Designing a binder against a bacterial ribonuclease H

What can a binder offer an arginine that stands in a loop at the edge of a strand, with a histidine, another arginine and a lysine close behind it? That is the central puzzle of this site on ribonuclease H from a Deltaproteobacteria bacterium, an enzyme of the family that cuts the RNA strand of RNA–DNA hybrids. Structures and outcomes here are all computed, none measured: a model predicts each interface and scores it, and the changes in binding are read from those scores.

Target sequence: MKPMDEERGEDVITVYTDGASSGNPGPAGLGVVLLYRAHRKEISRALGVATNNVAELTAVKVALETIRNRKLPVRIHTDSTYVIGVLGGGWKAKENLDLIAEIRSLIADFASVEFVKVPAHAGVTENERADELARLGAAQSAA

Starting binder sequence: SLEEFENNPEKMKILEAVEELMAIVSNIKDFNPEEDEDTRKMVEELRKRAKEELNEEDVEELYELLKEDYGEDAEKLKKLLKSYIQ

Co-folded model of the target and the binder:
């Protein structure tokens, strides 16, 4: 089911991302739910061995790489305080510097990228689906 | 012509569906209509309406309307619509 809120009145790409790992680091995966107009695209990907924060960041990177038209506003929903801080909040990163720089450079090519905090386990259907996709990817990494 | 499409309610429904599809295709990498039920239904309805309402001249007119904004994606659309009406 697609959101029925004000986003249907805007030409906006709505994204939900999540990362998962079984250990930190451990078998990891990412999940992405991307909504645009009538269309929903889901991505689940195994990441091999990674930390949870690397999985969270990589989910954002993959979501942005999926978007062909960088002139549309993009809203990225995540329950990761880390992602919000380092990509949206100007936090100075101590780790993952190359990956963060790469994502920031990618974001700079977009006209508008907004990060929206979703509380963990708050019953947001698309966020729960992104979590499920991430866990499926992590399970594939463990196999 | 655009005027012909605007004066035909069924062809206008096709134009609206085509514009919606082109917006999705032009924005989403590796678009696959089968990955979402609503999208699959939209494409199937487009196929049905196109088969019932369009001839080859109509398909060329749709392509001409869209090619400046959508480039290669408009060419793919033209091929798709031709397959629907044949």
């Amino acid at each position: 089911m697609k959101p029925m809120d004000e986003e249907r009145g805007e030409d906006v790409i709505t994204v939900y991302t999540d990362g998962a790992s079984s250990g930190n680091p451990g078998p990891a995966g990412l999940g992405v739910v991307l909504l645009y107009r009538a269309h929903r695209k889901e991505i689940s990907r195994a990441l091999g061995v990674a930390t949870n924060n690397v999985a969270e960041l990589t989910a954002v990177k993959v979501a942005l790489e999926t978007i062909r038209n960088r002139k549309l506003p993009v809203r990225i929903h995540t329950d990761s305080t880390y992602v919000i801080g380092v990509l949206g909040g100007g936090w100075k990163a101590k780790e993952n510097l190359d990956l963060i720089a790469e994502i920031r450079s990618l974001i700079a090519d977009f006209a508008s990228v907004e990060f929206v905090k979703v509380p963990a386990h708050a019953g947001v259907t698309e966020n729960e689906r992104a979590d499920e996709l991430a866990r499926l990817g992590a399970a594939q990494s463990a196999a | 012509s655009l005027e012909e499409f605007e004066n035909n309610p069924e062809k206008m429904k096709i134009l609206e569906a085509v514009e919606e599809l082109m917006a999705i295709v032009s924005n989403i990498k590796d678009f696959n209509p089968e990955e979402d039920e609503d999208t699959r239904k939209m494409v199937e309805e487009l196929r049905k309406r196109a088969k019932e309402e369009l001839n080859e001249e109509d398909v060329e007119e749709l392509y001409e309307l869209l090619k400046e904004d959508y480039g290669e994606d408009a060419e793919k659309l033209k091929k798709l619509l031709k397959s629907y009406i044949q």

How does the starting binder meet this surface? Its second helix brings Glu20 to the target's Arg37, where it forms a salt bridge and also hydrogen-bonds to the backbone of Ala38. Ala23 and Ile24 lie against the same stretch, and Asn27 reaches Tyr36, Asn69 and Leu72. In the loop that follows, Ile28 rests on Leu34, Lys29 pairs backbone to backbone with Thr66, and Phe31 covers His39. Acidic residues further along, Glu35, Asp36 and Asp38, face the target's Lys41 and Lys2. Each step below changes one or more binder residues and is compared with the running best, which at first is this design.

1. What happens when V25S + S26A changes two neighbors on helix 2, beside the target's Arg68? The pair is expected to help, and it becomes the running best. Residue 25 holds Arg68 through its backbone, and that hydrogen bond is still there with serine. Ala26 grazes Arg68 and Asn69 just as Ser26 did. The one new contact is nearby, where Ile28 now also rests on Tyr36. That is a small change, and it doesn't show which mutation matters.

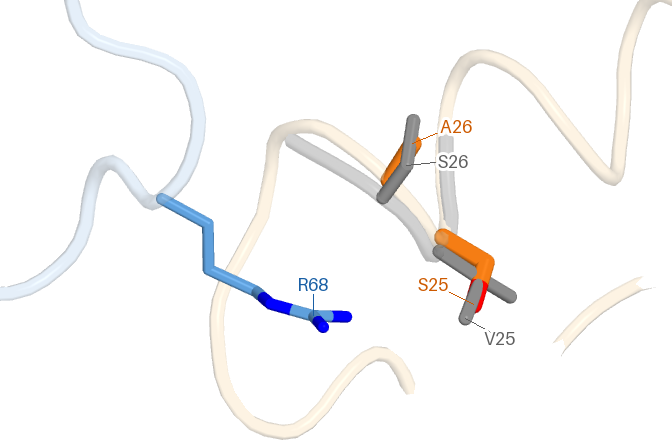
V25S and S26A beside the target's Arg68, with the old side chains in gray, the new ones in orange and the target in blue. These views use one predicted model apiece and draw its polar contacts as dashes; the text follows the consensus of the predictions, so the two can differ.

2. Can Phe31, in the loop over the target's His39, become leucine while Met42 on helix 3 becomes valine, as F31L + M42V? This is expected to hurt badly, so both mutations are dropped. Phe31 had lain against His39, while Met42 only brushed Ala38. The model can't place the variant with confidence, so no new contacts can be read. Leucine is greasy but has no aromatic ring, which may be what His39 misses, though the two mutations were never separated.

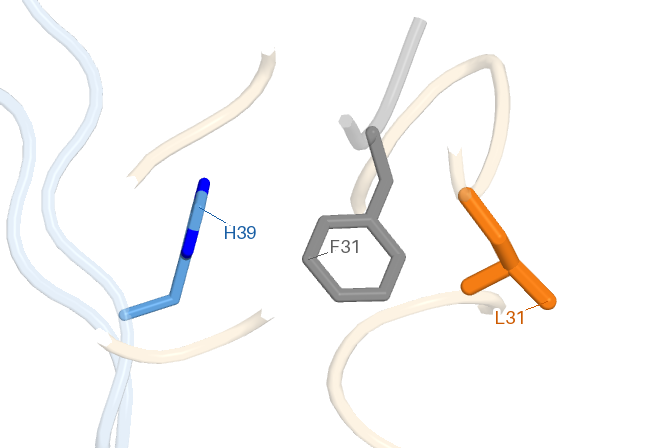
F31L near the target's His39, with the variant laid onto the earlier design's pose.

3. What does I28L + E35R do, reshaping one loop residue and reversing the charge of another? It is expected to hurt, and the running best stands. Ile28 had nestled among Leu34, Tyr36 and Lys41, while Glu35 covered His39 and formed a salt bridge with Lys41. The variant has no trustworthy placement. A likely part of the trouble is that Arg35 puts a positive charge where a negative one had faced Lys41, but the leucine may share the blame.

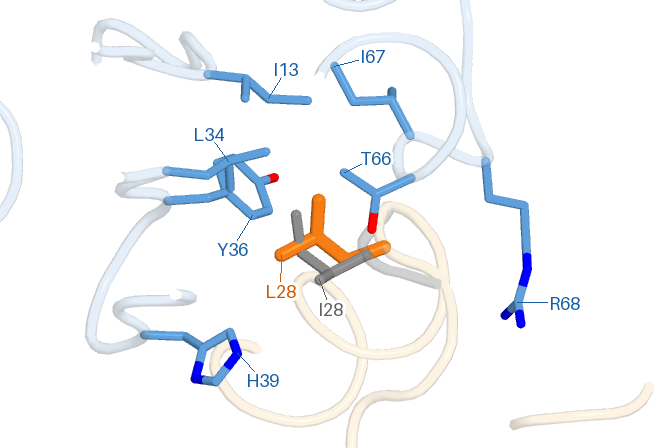
I28L with the target residues around it, Ile13, Leu34, Tyr36, His39, Thr66, Ile67 and Arg68.

4. Suppose two polar contacts on helix 2 change together, E20K + N27D: does the binder stay where it was? It doesn't, yet the expected binding is about the same, and the running best is kept. In the predicted complex the binder has moved to another part of the target. Lys20 has no lasting contact there, and Asp27 now meets Asn53, Tyr82, Lys94, Glu95 and Asn96 instead of Tyr36, Asn69, Leu72 and Arg68. The near-tie therefore says little about what the original site accepts at either position.

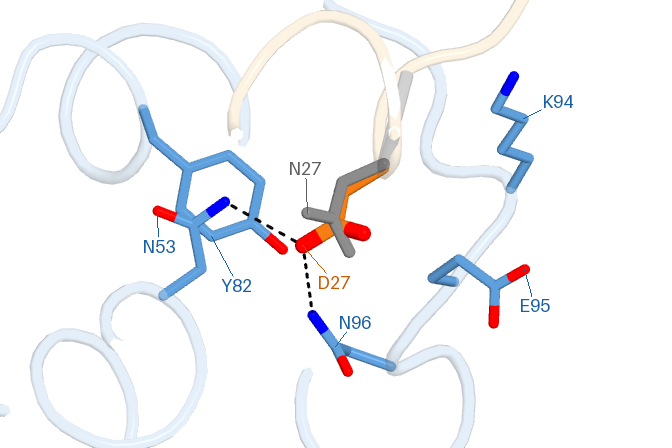
N27D in the new pose, with the old binder laid onto it and the target's Asn53, Tyr82, Lys94, Glu95 and Asn96 drawn.

5. How does the interface take I24K + A26E + K29D, three charge changes along helix 2 and into the loop? The set is expected to hurt badly and goes no further. Ile24 had covered Arg37 and His39, Ala26 had skimmed Arg68 and Asn69, and Lys29 had lain on Thr66 and Arg68 while pairing with Thr66 through its backbone. None of this can be traced in the variant, whose position is uncertain. Lys24 would set a positive charge against Arg37, which probably counts against it, but the three effects can't be told apart.

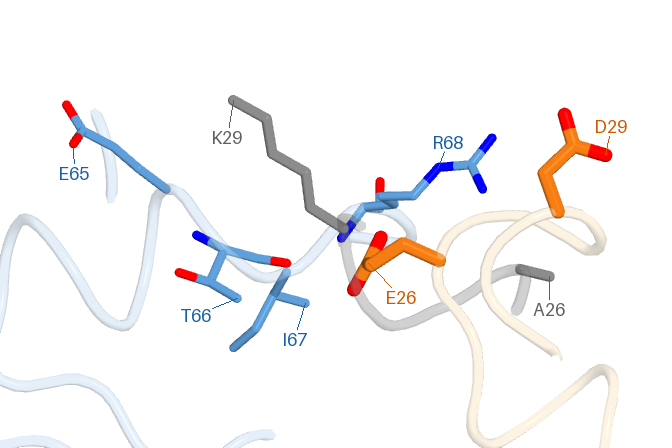
A26E and K29D near the target's Glu65, Thr66, Ile67 and Arg68, with the variant laid onto the earlier design's pose.

6. And if Lys29 alone is changed, to the uncharged leucine of K29L? This single mutation is expected to hurt badly, and lysine stays. The old contacts explain only part of that: a leucine could in principle keep the backbone pairing with Thr66 and still cover Thr66 and Arg68. What it surely gives up is the charged, hydrogen-bonding end of lysine, so that end may matter more than the contacts suggest. The variant's own placement is too unsure to settle it.

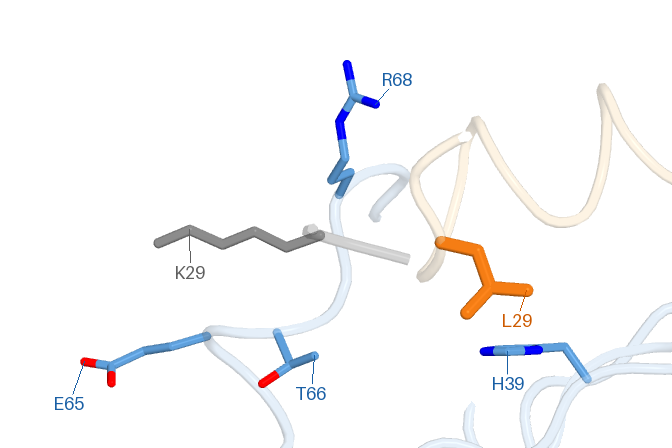
K29L near the target's His39, Glu65, Thr66 and Arg68, with the variant laid onto the earlier design's pose.

7. Could a long, uncharged side chain stand in for Glu20, as in E20M? On its own, the mutation is expected to hurt badly, and glutamate remains. Glu20 had packed against Arg37, formed a salt bridge with it and hydrogen-bonded to the backbone of Ala38. Methionine can still cover a surface but can offer neither the charge nor the hydrogen bond, which probably explains the loss. The model settles on no clear arrangement for the variant.

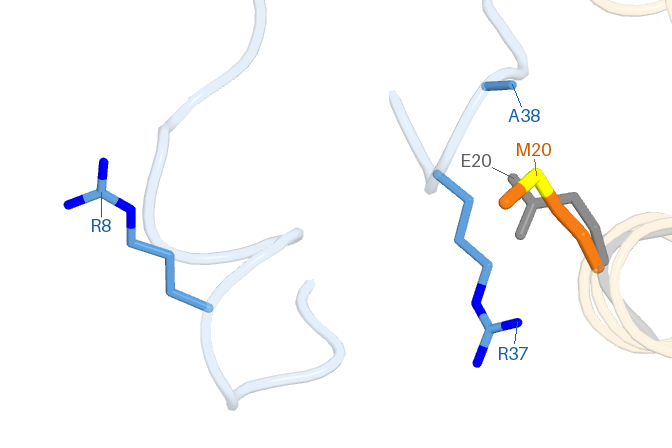
E20M beside the target's Arg8, Arg37 and Ala38.

8. What follows from S25Q + E35H, one mutation on helix 2 and one in the loop facing Lys41? Little change is expected, so the running best stays as it was. Gln25 keeps the backbone hydrogen bond to Arg68. His35 gives up the salt bridge with Lys41 and the packing on His39. Elsewhere Ile28 now reaches His39, Lys29 gains a backbone hydrogen bond to Lys41 and Thr39 leans on Ala38, while Asp30 loses its backbone bond to Lys41 and Thr39 its hydrogen bond to His39. Gains and losses seem roughly to cancel.

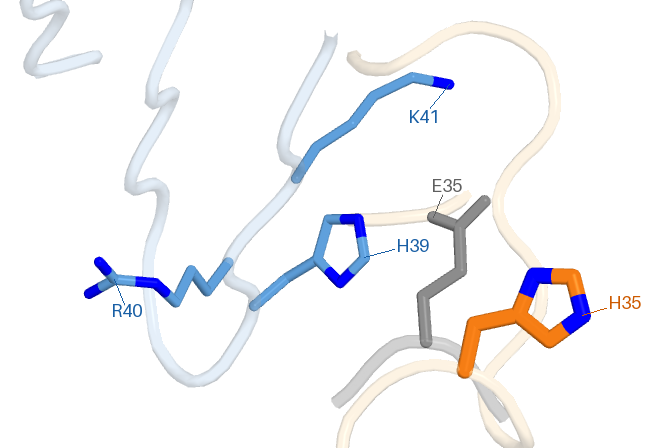
E35H near the target's His39, Arg40 and Lys41.

9. Does a lysine at position 24 fare differently when its partner is a tyrosine in the loop, as in I24K + N32Y? The pair is expected to hurt badly and is left behind. Ile24 had rested on Arg37 and His39, and Asn32 had only just met His39. The new side chains have no dependable position. Placing lysine's charge next to Arg37 is again a plausible cause, although Tyr32 can't be cleared.

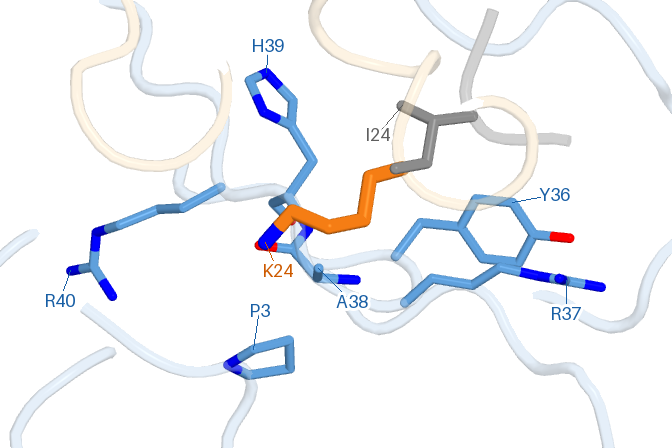
I24K among the target's Pro3, Tyr36, Arg37, Ala38, His39 and Arg40, with the variant laid onto the earlier design's pose.

10. What if the loop loses a side chain and reverses a charge while helix 3 gains a polar residue, in I28G + K29E + M42N? The trio is expected to hurt badly, and none of it is kept. Ile28 had filled the space by Leu34, Tyr36 and Lys41, Lys29 had held Thr66 and lain on Arg68, and Met42 had lightly met Ala38. The model loses its grip on the complex. Glycine has no side chain with which to cover Leu34 and Tyr36, which likely contributes, but the shares of the three are unknown.

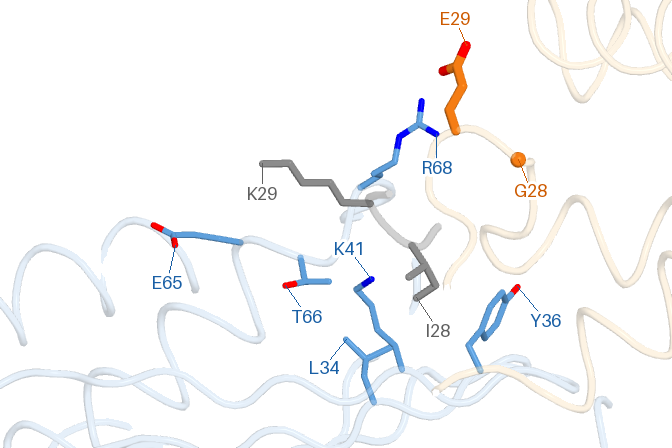
I28G and K29E near the target's Leu34, Tyr36, Lys41, Glu65, Thr66 and Arg68, with the variant laid onto the earlier design's pose.

11. Can Glu20 be turned into its opposite charge if Ala23, one helical turn along, grows into leucine, as E20R + A23L? The expected binding hardly moves, and the running best holds. Arg20 loses the salt bridge with Arg37 but hydrogen-bonds to that residue's backbone. Leu23 has only a light touch on Tyr36 and Arg37, where Ala23 had packed on Arg37. The remaining hydrogen bond may be why arginine is tolerated in this pairing, though Leu23 could also be compensating.

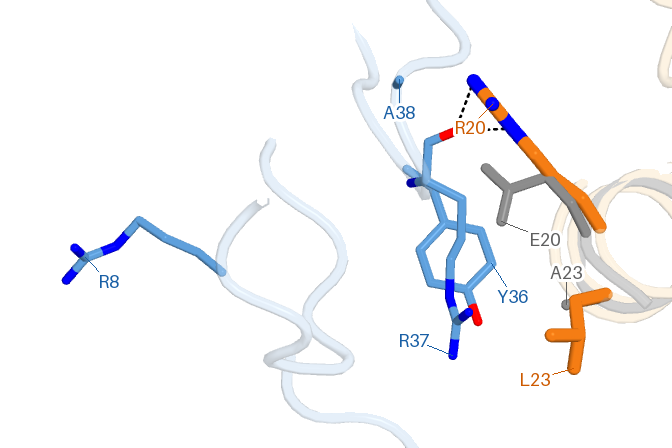
E20R and A23L beside the target's Arg8, Tyr36, Arg37 and Ala38.

12. Does it matter if an acidic residue on helix 4 grows by one carbon, as in D69E? The mutation is expected to help, and Glu69 joins the running best. Neither version has a lasting contact with the target. Ile28 now reaches His39 and Thr39 leans on Ala38, while Asp30 gives up its backbone bond to Lys41 and Thr39 its hydrogen bond to His39. Much the same exchange came with no gain in step 8, so these contacts don't explain the improvement.

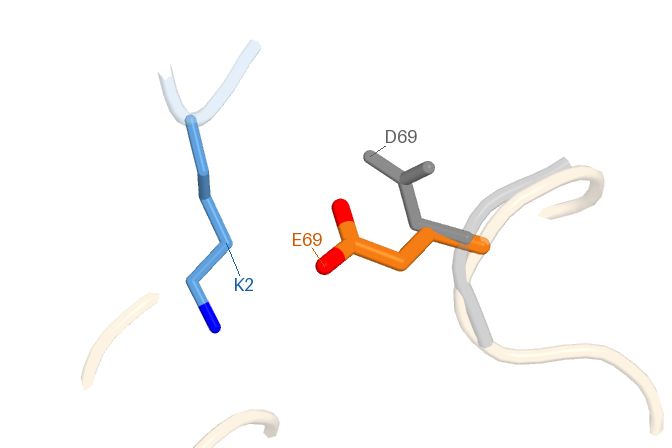
D69E with the target's Lys2.

13. What do E6K on helix 1 and D38S in the loop do together, as E6K + D38S? The pair is expected to help, and both mutations are carried forward. Residue 6 has no steady contact with the target before or after. Asp38 had merely grazed Ala38, whereas Ser38 hydrogen-bonds to that residue's backbone. A small, neutral hydroxyl seems to suit this spot, but any part played by Lys6 is unresolved.

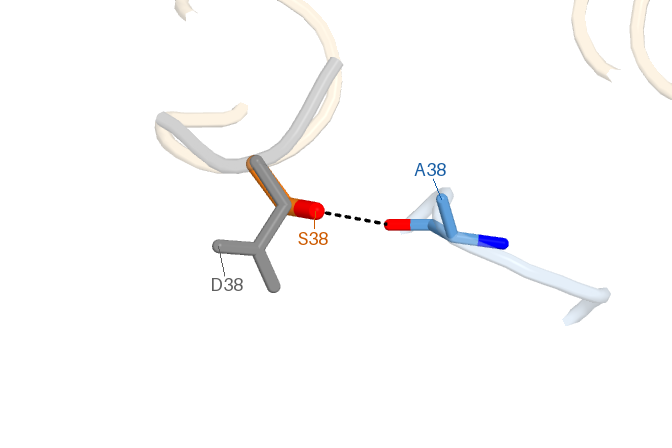
D38S beside the target's Ala38.

14. Helix 2 has an outer stretch that makes no steady contact; what does E16K + E19Y + E37P, with a proline added in the loop, do there? The set is expected to help, and all three mutations enter the running best. Tyr19 now lies on Lys2, Pro3 and Met4, and Lys16 comes close to Met4 and Glu7. Pro37 stays clear of the target. Ala23 also packs on Tyr36, Lys29 gains a backbone bond to Lys41, and Asp36 trades its packing on His39 and Arg40 for a hydrogen bond to His39, while Ser38 loses its bond to the backbone of Ala38. Tyrosine's broad aromatic face probably accounts for much of the new cover, though the trio was never split.

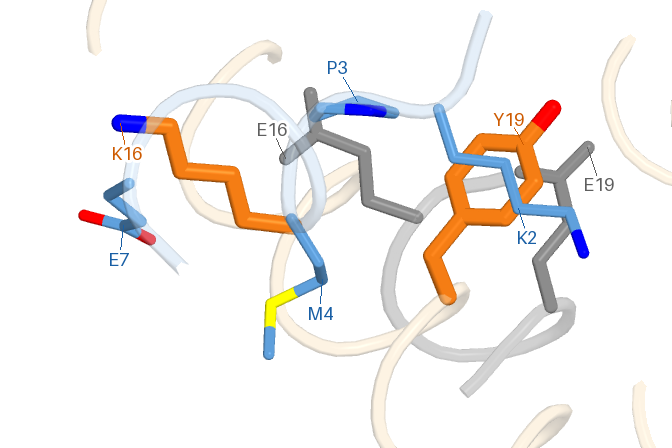
E16K and E19Y near the target's Lys2, Pro3, Met4 and Glu7.

15. With Tyr19 in place, what does E20S + A26G + E69V do, shrinking two residues on helix 2 and removing a charge on helix 4? It is expected to hurt badly, and all three are dropped. Glu20 had by now formed salt bridges with both Arg8 and Arg37, along with its bond to the backbone of Ala38, and Glu69 had paired with Lys2. No reliable placement emerges for the variant. Serine and valine carry no charge to answer those basic residues, the likeliest reason, with Gly26 a possible accomplice.

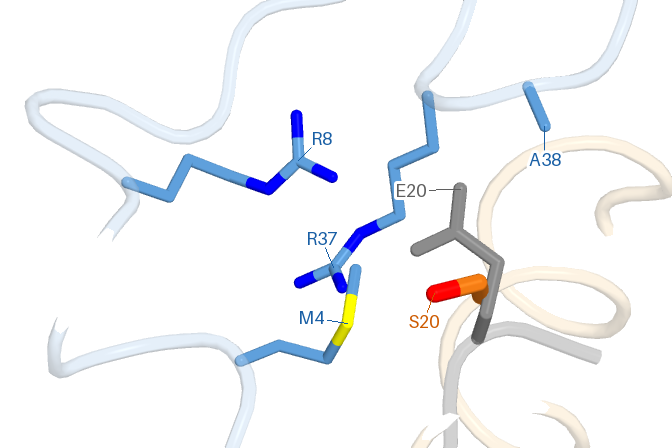
E20S beside the target's Met4, Arg8, Arg37 and Ala38, with the variant laid onto the earlier design's pose.

16. What does M12A + N55T change, trimming a side chain near the start of helix 2 and altering a distant loop? It is expected to hurt, so Met12 and Asn55 stay. Met12 had packed on Pro3, while Ala12 only skims Met4, and Ala23 loses its packing on Tyr36. Residue 55 doesn't meet the target in either version. Alanine is probably too small to cover Pro3.

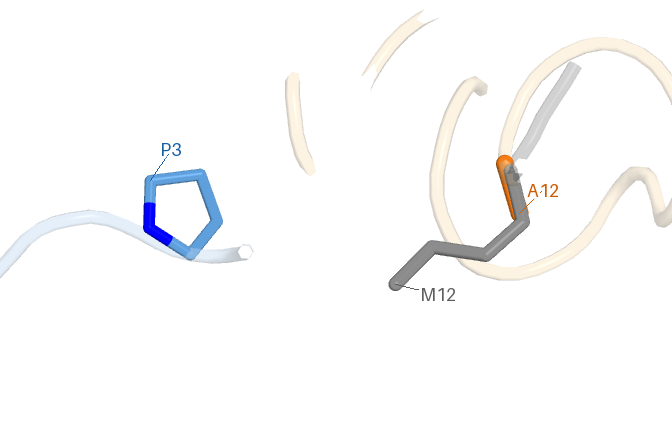
M12A beside the target's Pro3.

Which design comes out ahead? It is the one reached at step 14, carrying V25S + S26A, D69E, E6K + D38S and E16K + E19Y + E37P. It is expected to bind far better than the start, and its predicted interface is a confident one. Whether it binds in reality is unknown.

Final binder sequence: SLEEFKNNPEKMKILKAVYELMAISANIKDFNPEEDPSTRKMVEELRKRAKEELNEEDVEELYELLKEEYGEDAEKLKKLLKSYIQ

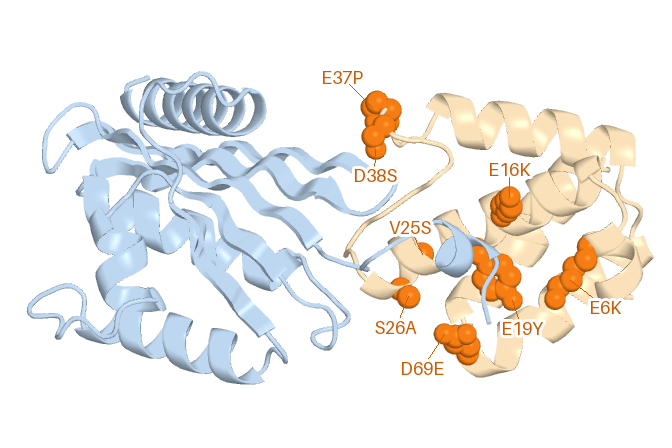
The whole final complex, with the target in pale blue, the binder in pale orange and the side chains that differ from the start as orange spheres.

What, then, does this target want from a binder? Above all, the predictions favor an acid at position 20, facing Arg8 and Arg37. Methionine alone is expected to cost a great deal there, and serine fails within a group; arginine is tolerated beside Leu23, so the rule has some give. Lysine is favored at 29, where leucine alone is expected to hurt badly and both acids fail in company. Positions 24 and 28 appear to want isoleucine, to cover Arg37 and His39 at one and Leu34 and Tyr36 at the other, and position 31 an aromatic ring over His39, though every test of these three came with other mutations.

Around Pro3 and Met4, the predictions favor broad, greasy or aromatic cover from Met12 and Tyr19. Position 25 works through its backbone, so its side chain looks freer, and a small serine seems to suit position 38. Glutamate at 69 is expected to help by itself, for reasons the contacts leave open. What should be avoided? Most clearly, losing the charge at 20 or 29; more tentatively, placing a lysine at 24 against Arg37, an arginine at 35 near Lys41, or a side chain too small to cover the greasy patches.